Designing a nanobody against a DUF2093 domain

A helix tryptophan, with its broad indole ring, is the most distinctive residue of this site on a DUF2093 domain-containing protein from Alphaproteobacteria. Nothing here comes from the bench: structures and outcomes alike are computed.

Target sequence: MLPSGLPGEAKIKYLDADFEILKMGKFVICAVTNEQILLEDLKYWSVDLQEPYVDAEAAVKRWKEMQPTA

Starting nanobody: QVQLVESGGGSVQAGGSLRLSCAASGSISSFFMMGWFRQAPGKEREGVAALFPEVDYTYYANSVKGRFTVSLDNAKNTVYLQMNSLKPEDTALYYCAAAGKRFGFLFLPENFKYWGQGTQVTVSA

The two are predicted to dock like this:
Amino acid sequence: MLPSGLPGEAKIKYLDADFEILKMGKFVICAVTNEQILLEDLKYWSVDLQEPYVDAEAAVKRWKEMQPTA
Amino acid sequence: QVQLVESGGGSVQAGGSLRLSCAASGSISSFFMMGWFRQAPGKEREGVAALFPEVDYTYYANSVKGRFTVSLDNAKNTVYLQMNSLKPEDTALYYCAAAGKRFGFLFLPENFKYWGQGTQVTVSA
Repeated sequence: MLPSGLPGEAKIKYLDADFEILKMGKFVICAVTNEQILLEDLKYWSVDLQEPYVDAEAAVKRWKEMQPTA
Repeated sequence: QVQLVESGGGSVQAGGSLRLSCAASGSISSFFMMGWFRQAPGKEREGVAALFPEVDYTYYANSVKGRFTVSLDNAKNTVYLQMNSLKPEDTALYYCAAAGKRFGFLFLPENFKYWGQGTQVTVSA
């Protein structure tokens, strides 16, 4: 956690090609692992779920959860 | 601009094997997911197998599990589909496809941005 509460967690609108900063901040929280993701390191997100992922492992975990059960 | 080129299709008798290749012109590490789809005449395009370039996980449709293996050669920028124990119902046009880091969750054609031209696989009884 950052020493200051401001600026801390950003608010982001996730789009197909990029993201839009709604509220300035340094990081977002991975929806799968709850880890902090610096905006400069943010590569993976879902437009449909409006959530970010810290890495490919987290993104794949969510992908697997969203597949129909056999 | 990313290009995918399939090769390795052909005709084989039931029980035989084929290995399909999908060469990518761009870096495979830029994709979240790569996979294979197939389309038989009069049917919808269906997902066959997928891998994730940065994660050790592969996914297979139930109809091909245990018979097909998808793999990646990063040095050659190429994805392979090894097809063993082939059946006549595997006859189809096989497509290589890739999805970027913005991705859809279902293994459906509309969730893939990049496509190859397809390579035909024909399995005789």

Numbering is sequential along each chain and follows no antibody scheme. That tryptophan is the target's Trp63, sharing a helical surface with Ala59, Val60 and Lys64, near a strand running from Tyr44 to Ser46. Every edit is in the nanobody, and each candidate is built on and compared with the working design, the best so far.

1. Problem: Does predicted binding survive p.Phe32Leu + p.Phe103Leu intact? Solution: No, it weakens. Phe32 in CDR1 lies against the target's Tyr44, Ala59, Val60 and Trp63, and Phe103 in CDR3 against its Tyr53, Ala59 and Trp63. With the leucines, the complex cannot be placed reliably. Smaller side chains may underfill this hydrophobic surface, though neither edit can be blamed alone. We keep the starting design.

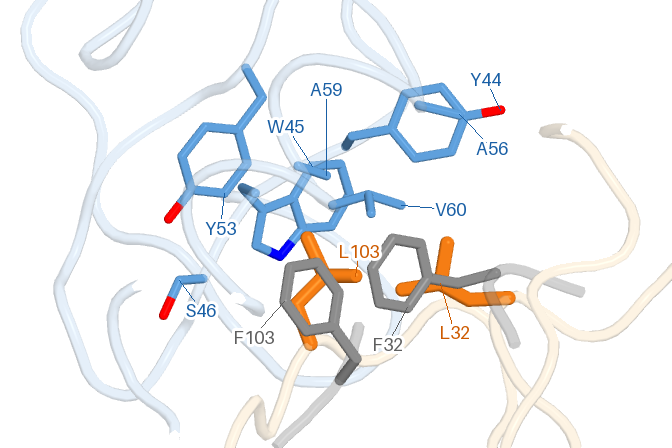
The p.Phe32Leu + p.Phe103Leu edits near target Tyr44, Tyr53, Ala59 and Val60, with old side chains gray, new ones orange and target residues blue. Each close-up shows one of several predicted models, with close polar atoms joined by dashes; the text counts only contacts that most of the models share.

2. Problem: Is p.Phe32Tyr + p.Tyr57Leu predicted to be better, worse or a tie? Solution: Far worse, so we drop it. One edit brings a hydroxyl into Phe32's largely nonpolar surroundings. The other removes the CDR2 ring that rests on target Val60 and Lys64. Either could be costly, and no dependable pose emerges to separate them.

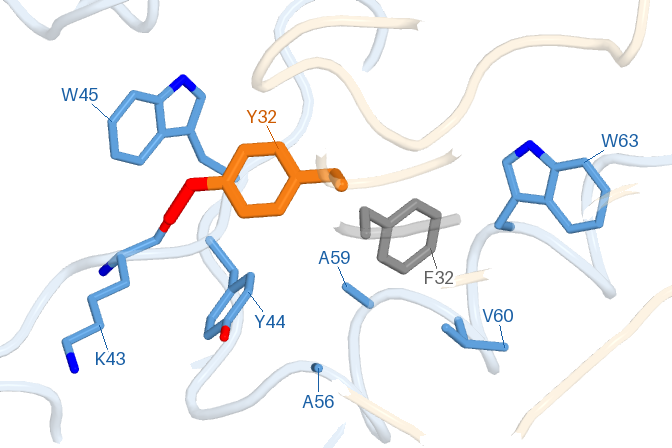
The p.Phe32Tyr edit beside target Tyr44, Ala59, Val60 and Trp63.

3. Problem: What would you expect p.Phe103Ile to do to binding strength, if anything? Solution: Probably nothing. Ile103 gives up the target's Ala59 and Trp63, keeps Tyr53, and meets Tyr44, Trp45 and Ser46, pairing backbones with Trp45. The binder's Gly104 gains a backbone hydrogen bond to Trp63 as Phe105 loses its own, and Lys101 leaves Tyr44. Gains and losses appear to cancel, and Phe103 stays.

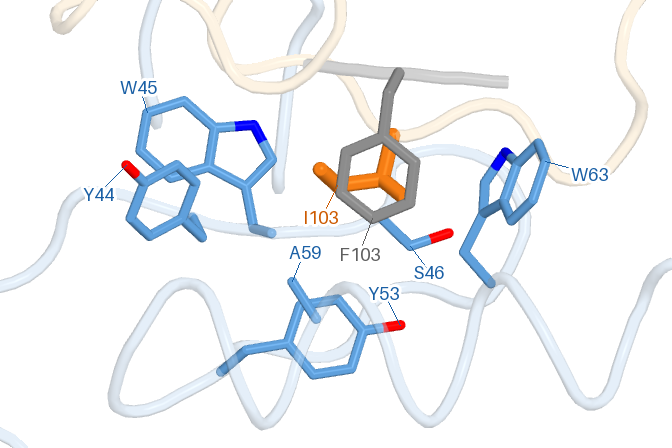
The p.Phe103Ile edit among target Tyr44, Trp45, Ser46 and Tyr53.

4. Problem: Would swapping the working design for the p.Val55Leu candidate improve predicted binding? Solution: No, it is a setback. Val55 in CDR2 sits against Ala56, Glu57 and Val60 of the target helix, whereas the leucine version has no trustworthy pose. Both residues are hydrophobic, so the longer, differently branched side chain may simply fit less well. We retain valine.

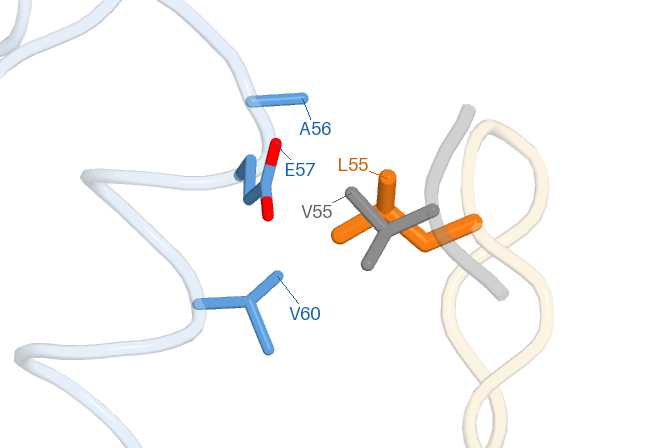
The p.Val55Leu edit facing target Ala56, Glu57 and Val60.

5. Problem: Does binding hold up in the prediction with p.Tyr57Arg + p.Phe103Leu? Solution: No, it weakens sharply, and the pair is discarded. The rings that meet target Val60 and Lys64 on one side and Tyr53, Ala59 and Trp63 on the other are both gone, and the pose becomes uncertain. Arginine might also repel Lys64, but its share cannot be isolated.

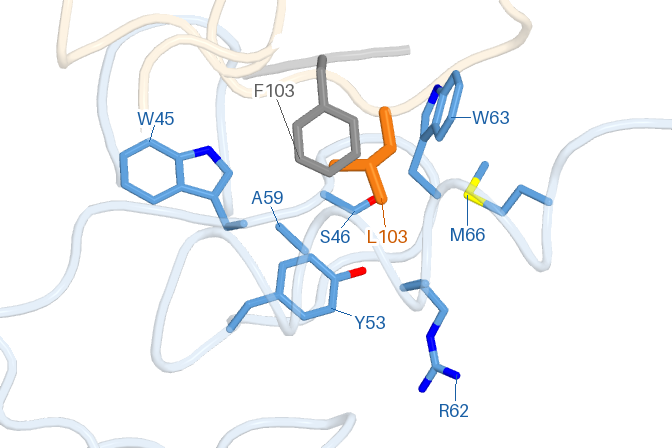
The p.Phe103Leu edit near target Tyr53, Ala59 and Trp63.

6. Problem: Which tag fits the prediction for p.Tyr57Glu + p.Phe105Tyr: better, worse or tie? Solution: Tie. Glu57 trades contact with target Val60 for a salt bridge to Lys64. Phe105 in CDR3 nestles among target Ser46, Leu49, Arg62, Trp63 and Met66, but Tyr105 lies against Pro68 instead, and the pose shifts. The binder's Lys101 moves from Tyr44 to Asp16, Lys43 and Trp45. The new contacts may offset the vacated pocket, and neither edit is adopted.

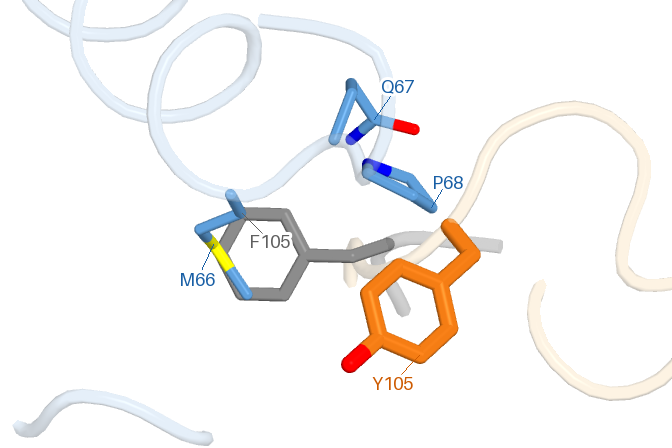
The p.Phe105Tyr edit by target Met66, Gln67 and Pro68, with the old binder laid onto the new pose.

7. Problem: How should p.Met33Asp affect predicted binding, if at all? Solution: It probably weakens it greatly. Met33 in CDR1 leans on the target's Trp63, and with aspartate no reliable arrangement is found. A short, charged side chain likely loses that hydrophobic contact and is costly to shield from water. Methionine remains.

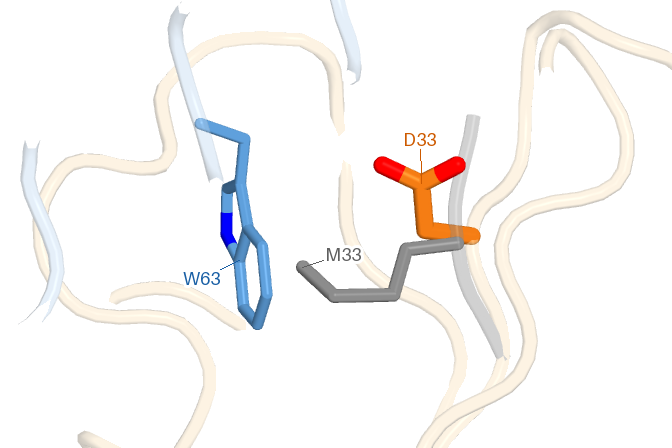
The p.Met33Asp edit near target Trp63, with the candidate laid onto the earlier design's pose.

8. Problem: Would moving to p.Tyr57His give us a better predicted binder? Solution: No, it is a step back, and we keep tyrosine. Tyr57 covers target Val60 and Lys64, while the histidine version cannot be positioned with confidence. A smaller, more polar ring may cover them less well without guaranteeing a charge to pair with the lysine.

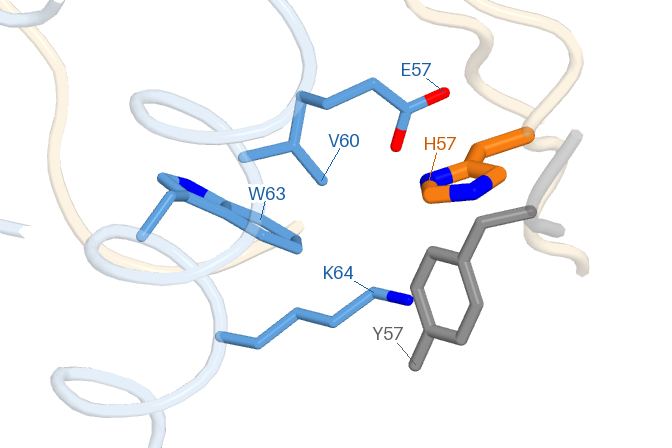
The p.Tyr57His edit beside target Val60 and Lys64.

9. Problem: Does predicted binding come through p.Arg102Lys + p.Phe105Trp intact? Solution: Yes, intact, though no better. Arg102 in CDR3 only grazes target Leu15, Asp16 and Trp45, whereas Lys102 rests on Trp45. Trp105 keeps the phenylalanine's contacts, adds Tyr53 and hydrogen-bonds to Ser46. The pocket seems to accept a larger ring, yet the extra contacts bring no net gain, so the working design stands.

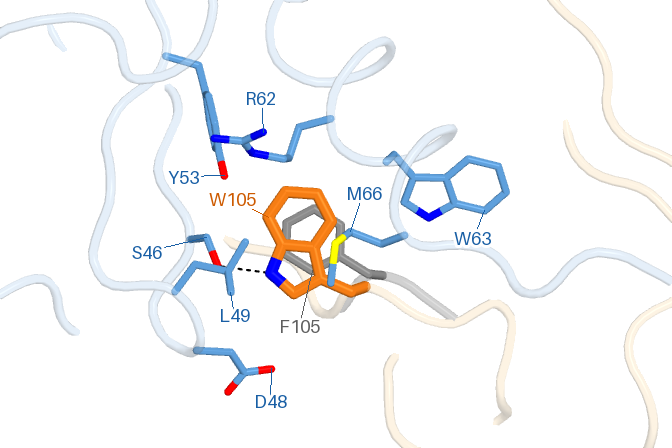
The p.Phe105Trp edit among target Ser46, Leu49, Tyr53, Arg62, Trp63 and Met66.

10. Problem: Would you tag p.Tyr59Trp as better, worse or a tie? Solution: A predicted tie. This CDR2 position touches the target's Trp63 with either side chain. The larger ring finds no new partner, which may be why it adds nothing. Tyr59 stays.

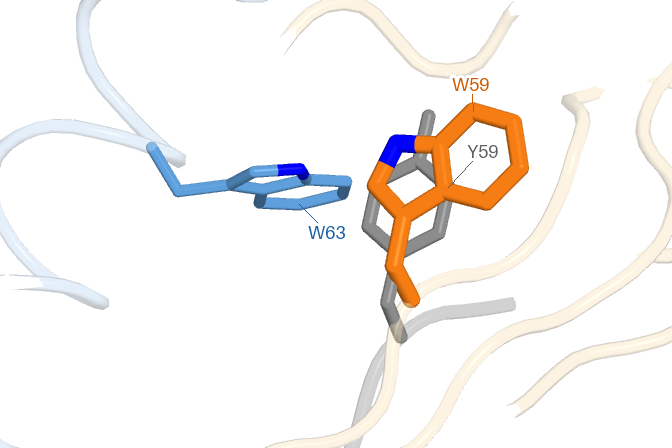
The p.Tyr59Trp edit next to target Trp63.

11. Problem: What change in binding strength, if any, do you expect from p.Arg102His? Solution: It probably strengthens. Where arginine makes only glancing contact, His102 lies against target Trp45 and hydrogen-bonds to the backbone of Asp16 and Lys43. Lysine also reaches Trp45 in candidate 9 but lacks those bonds, suggesting that the compact ring's well-placed nitrogens matter. This becomes the working design.

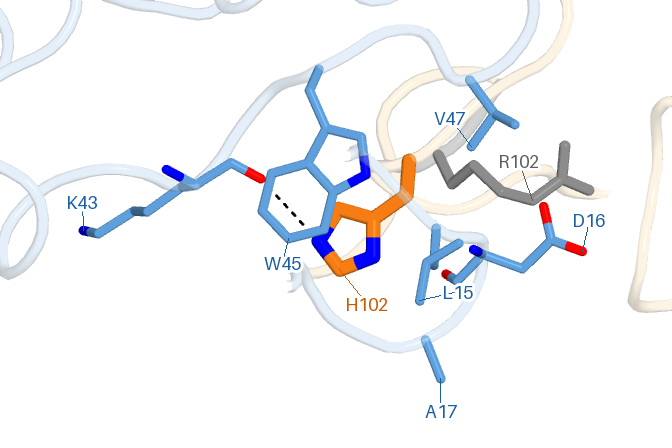
The p.Arg102His edit among target Asp16, Lys43 and Trp45.

12. Problem: Would trading the working design for p.Lys101Met improve the prediction? Solution: No, it is a lateral change. Like lysine, Met101 in CDR3 touches target Tyr44 and pairs backbones with Trp45. It also reaches Lys43, while the binder's Tyr57 picks up Trp63. The position seems to work through its backbone and aliphatic stem, with little need for charge. We keep Lys101.

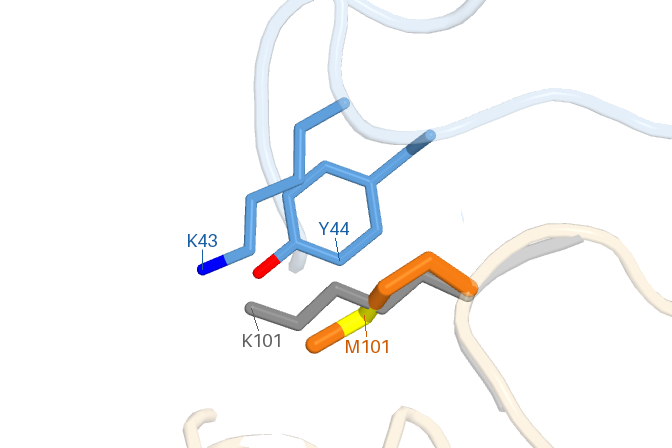
The p.Lys101Met edit beside target Lys43 and Tyr44.

13. Problem: Does predicted binding survive p.Phe107Asn undiminished? Solution: No, it weakens. Asn107 in CDR3 preserves the backbone hydrogen bond to target Gln67 but loses the phenylalanine's contact with Trp63. That points to the ring's packing as the missing contribution, and Phe107 is retained.

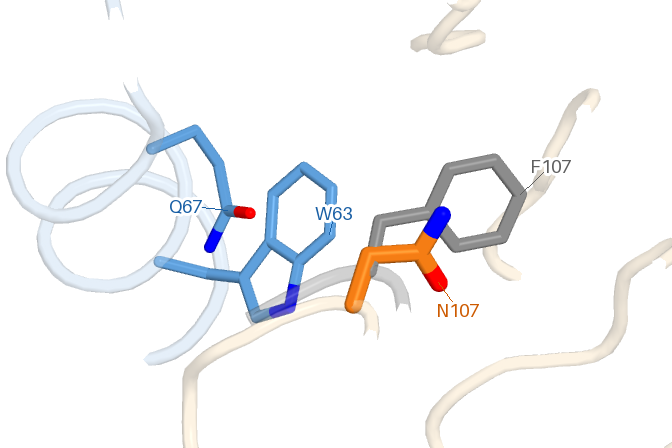
The p.Phe107Asn edit near target Trp63 and Gln67.

14. Problem: Better, worse or tie: what is the prediction for p.Phe52Asp? Solution: Far worse, and we set it aside. Phe52 in CDR2 spans target Val60 and Trp63, while the aspartate version yields no credible pose. As at position 33, a carboxylate is probably a poor substitute for a nonpolar side chain against this face of the helix.

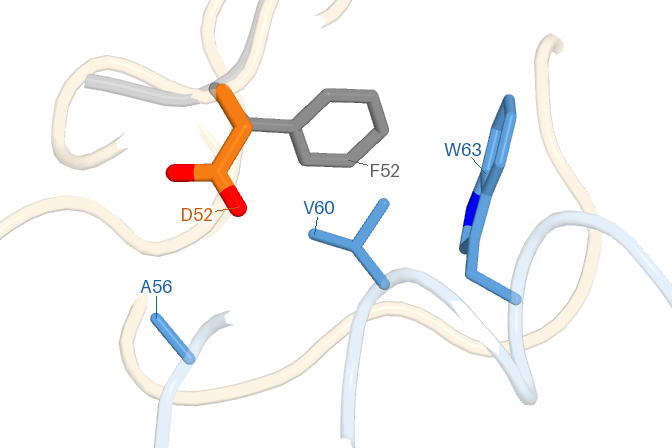
The p.Phe52Asp edit near target Ala56, Val60 and Trp63, with the candidate laid onto the earlier design's pose.

15. Problem: What do you expect p.Tyr57Glu + p.Leu106Ile to do to binding, if anything? Solution: Probably weaken it. Glu57 keeps target Val60 and forms a salt bridge with Lys64. Position 106 in CDR3 merely brushes the target either way: Met66, Gln67 and Pro68 with leucine, Asp48, Met66 and Gln67 with isoleucine. These contacts do not explain the loss, and we take neither edit.

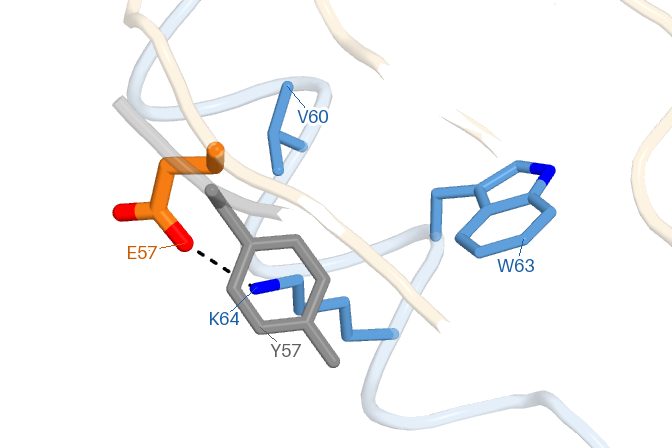
The p.Tyr57Glu edit facing target Val60, Trp63 and Lys64.

16. Problem: Would switching to p.Met33Ile + p.Leu106Arg improve predicted binding? Solution: Yes, it is an improvement. Ile33 maintains a hydrophobic contact with target Trp63, and Arg106 settles against Pro68, which leucine hardly reaches. A less flexible side chain at 33 or a longer one at 106 could be responsible, but neither is tested alone. Both enter the working design.

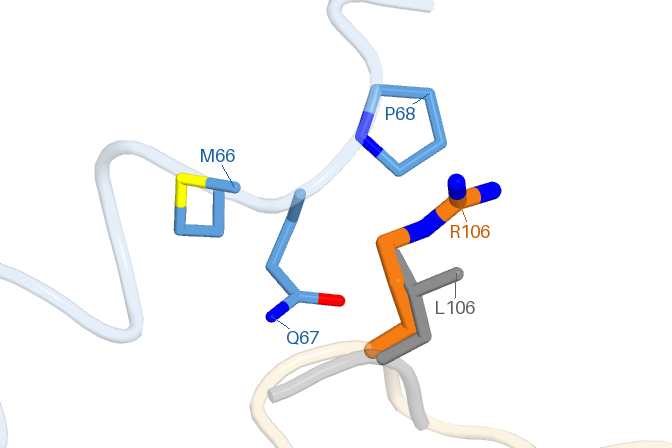
The p.Leu106Arg edit by target Met66, Gln67 and Pro68.

17. Problem: Does predicted binding survive p.Phe105Ile intact? Solution: Yes, and it improves greatly. Ile105 gives up target Ser46 and Tyr53 but keeps Leu49, Arg62, Trp63, Met66 and the backbone bonds to Trp63 and Gln67. It adds packing and a backbone hydrogen bond with Asp48, while the binder's Phe103 gains Ser46 and pairs backbones with Val47. The smaller side chain plausibly lets CDR3 draw closer to the strand. We carry it forward.

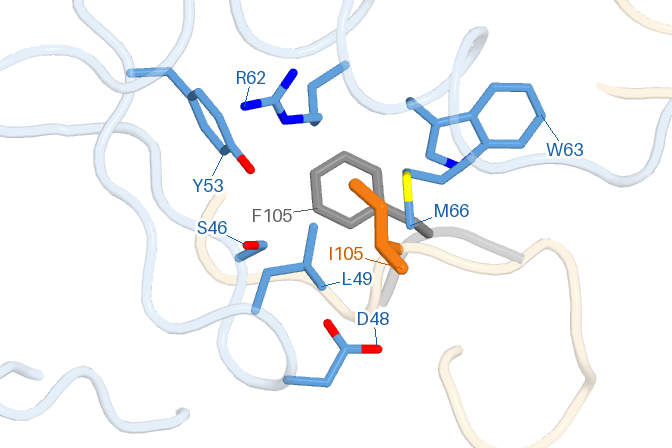
The p.Phe105Ile edit among target Asp48, Leu49, Arg62, Trp63 and Met66.

18. Problem: How would you tag p.Phe32Tyr + p.Gly104Ser: better, worse or tie? Solution: Far worse in the prediction, so neither is kept. Tyr32 hydrogen-bonds to the backbone of target Ala59 and Val60 but loses Trp63. Ser104 skims Asp48 and loses glycine's faint contact with Trp63. Among other changes, the binder's Phe103 no longer pairs backbones with Trp45, and His102 stops packing against Asp16. Either added group might displace CDR3. Tyr32 also appears in candidate 2, but never alone.

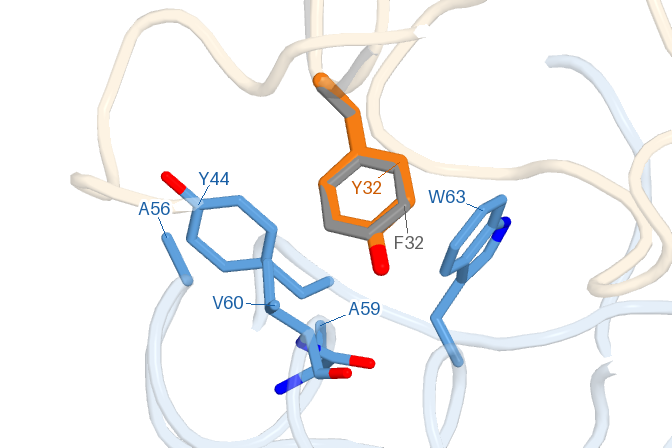
The p.Phe32Tyr edit among target Tyr44, Ala59, Val60 and Trp63.

The best design overall is candidate 17, carrying p.Met33Ile + p.Arg102His + p.Phe105Ile + p.Leu106Arg. It is predicted to bind far better than the start, with a confidently modelled interface.

Final sequence: QVQLVESGGGSVQAGGSLRLSCAASGSISSFFIMGWFRQAPGKEREGVAALFPEVDYTYYANSVKGRFTVSLDNAKNTVYLQMNSLKPEDTALYYCAAAGKHFGIRFLPENFKYWGQGTQVTVSA

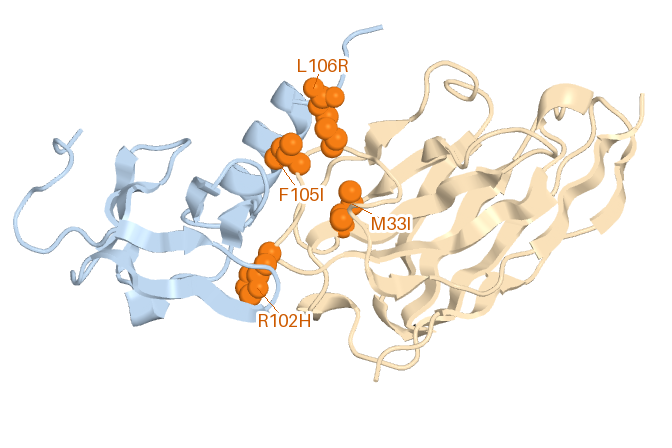
The whole final complex, with the target pale blue, the binder pale orange and side chains that differ from the start as orange spheres.

What does this target want from a binder? The predictions favor a hydrophobic cover over its Trp63 and Val60, supplied by the binder's Phe32, Ile33, Phe52, Tyr57 and Phe107, with compact Val55 against the helix and either tyrosine or tryptophan at 59. They also favor a CDR3 that pairs backbones with target Trp45 and Val47. There, position 101 accepts lysine or methionine, 102 does best with histidine bonding to the target backbone, 103 accepts phenylalanine or isoleucine, and 105 prefers isoleucine to the rings tried. Arg106, which bonds to the backbone of target Met66 in the final model, is supported only together with Ile33.

The predictions argue against aspartate at binder positions 33 and 52, asparagine at 107, leucine at 55 and histidine at 57. Changes to Phe32 or Gly104, and leucine at 103, fare poorly too, though only in paired edits. No candidate with a salt bridge to target Lys64 comes out ahead, so the computed evidence favors keeping the nonpolar cover and fitting the CDR3 backbone closely to the strand.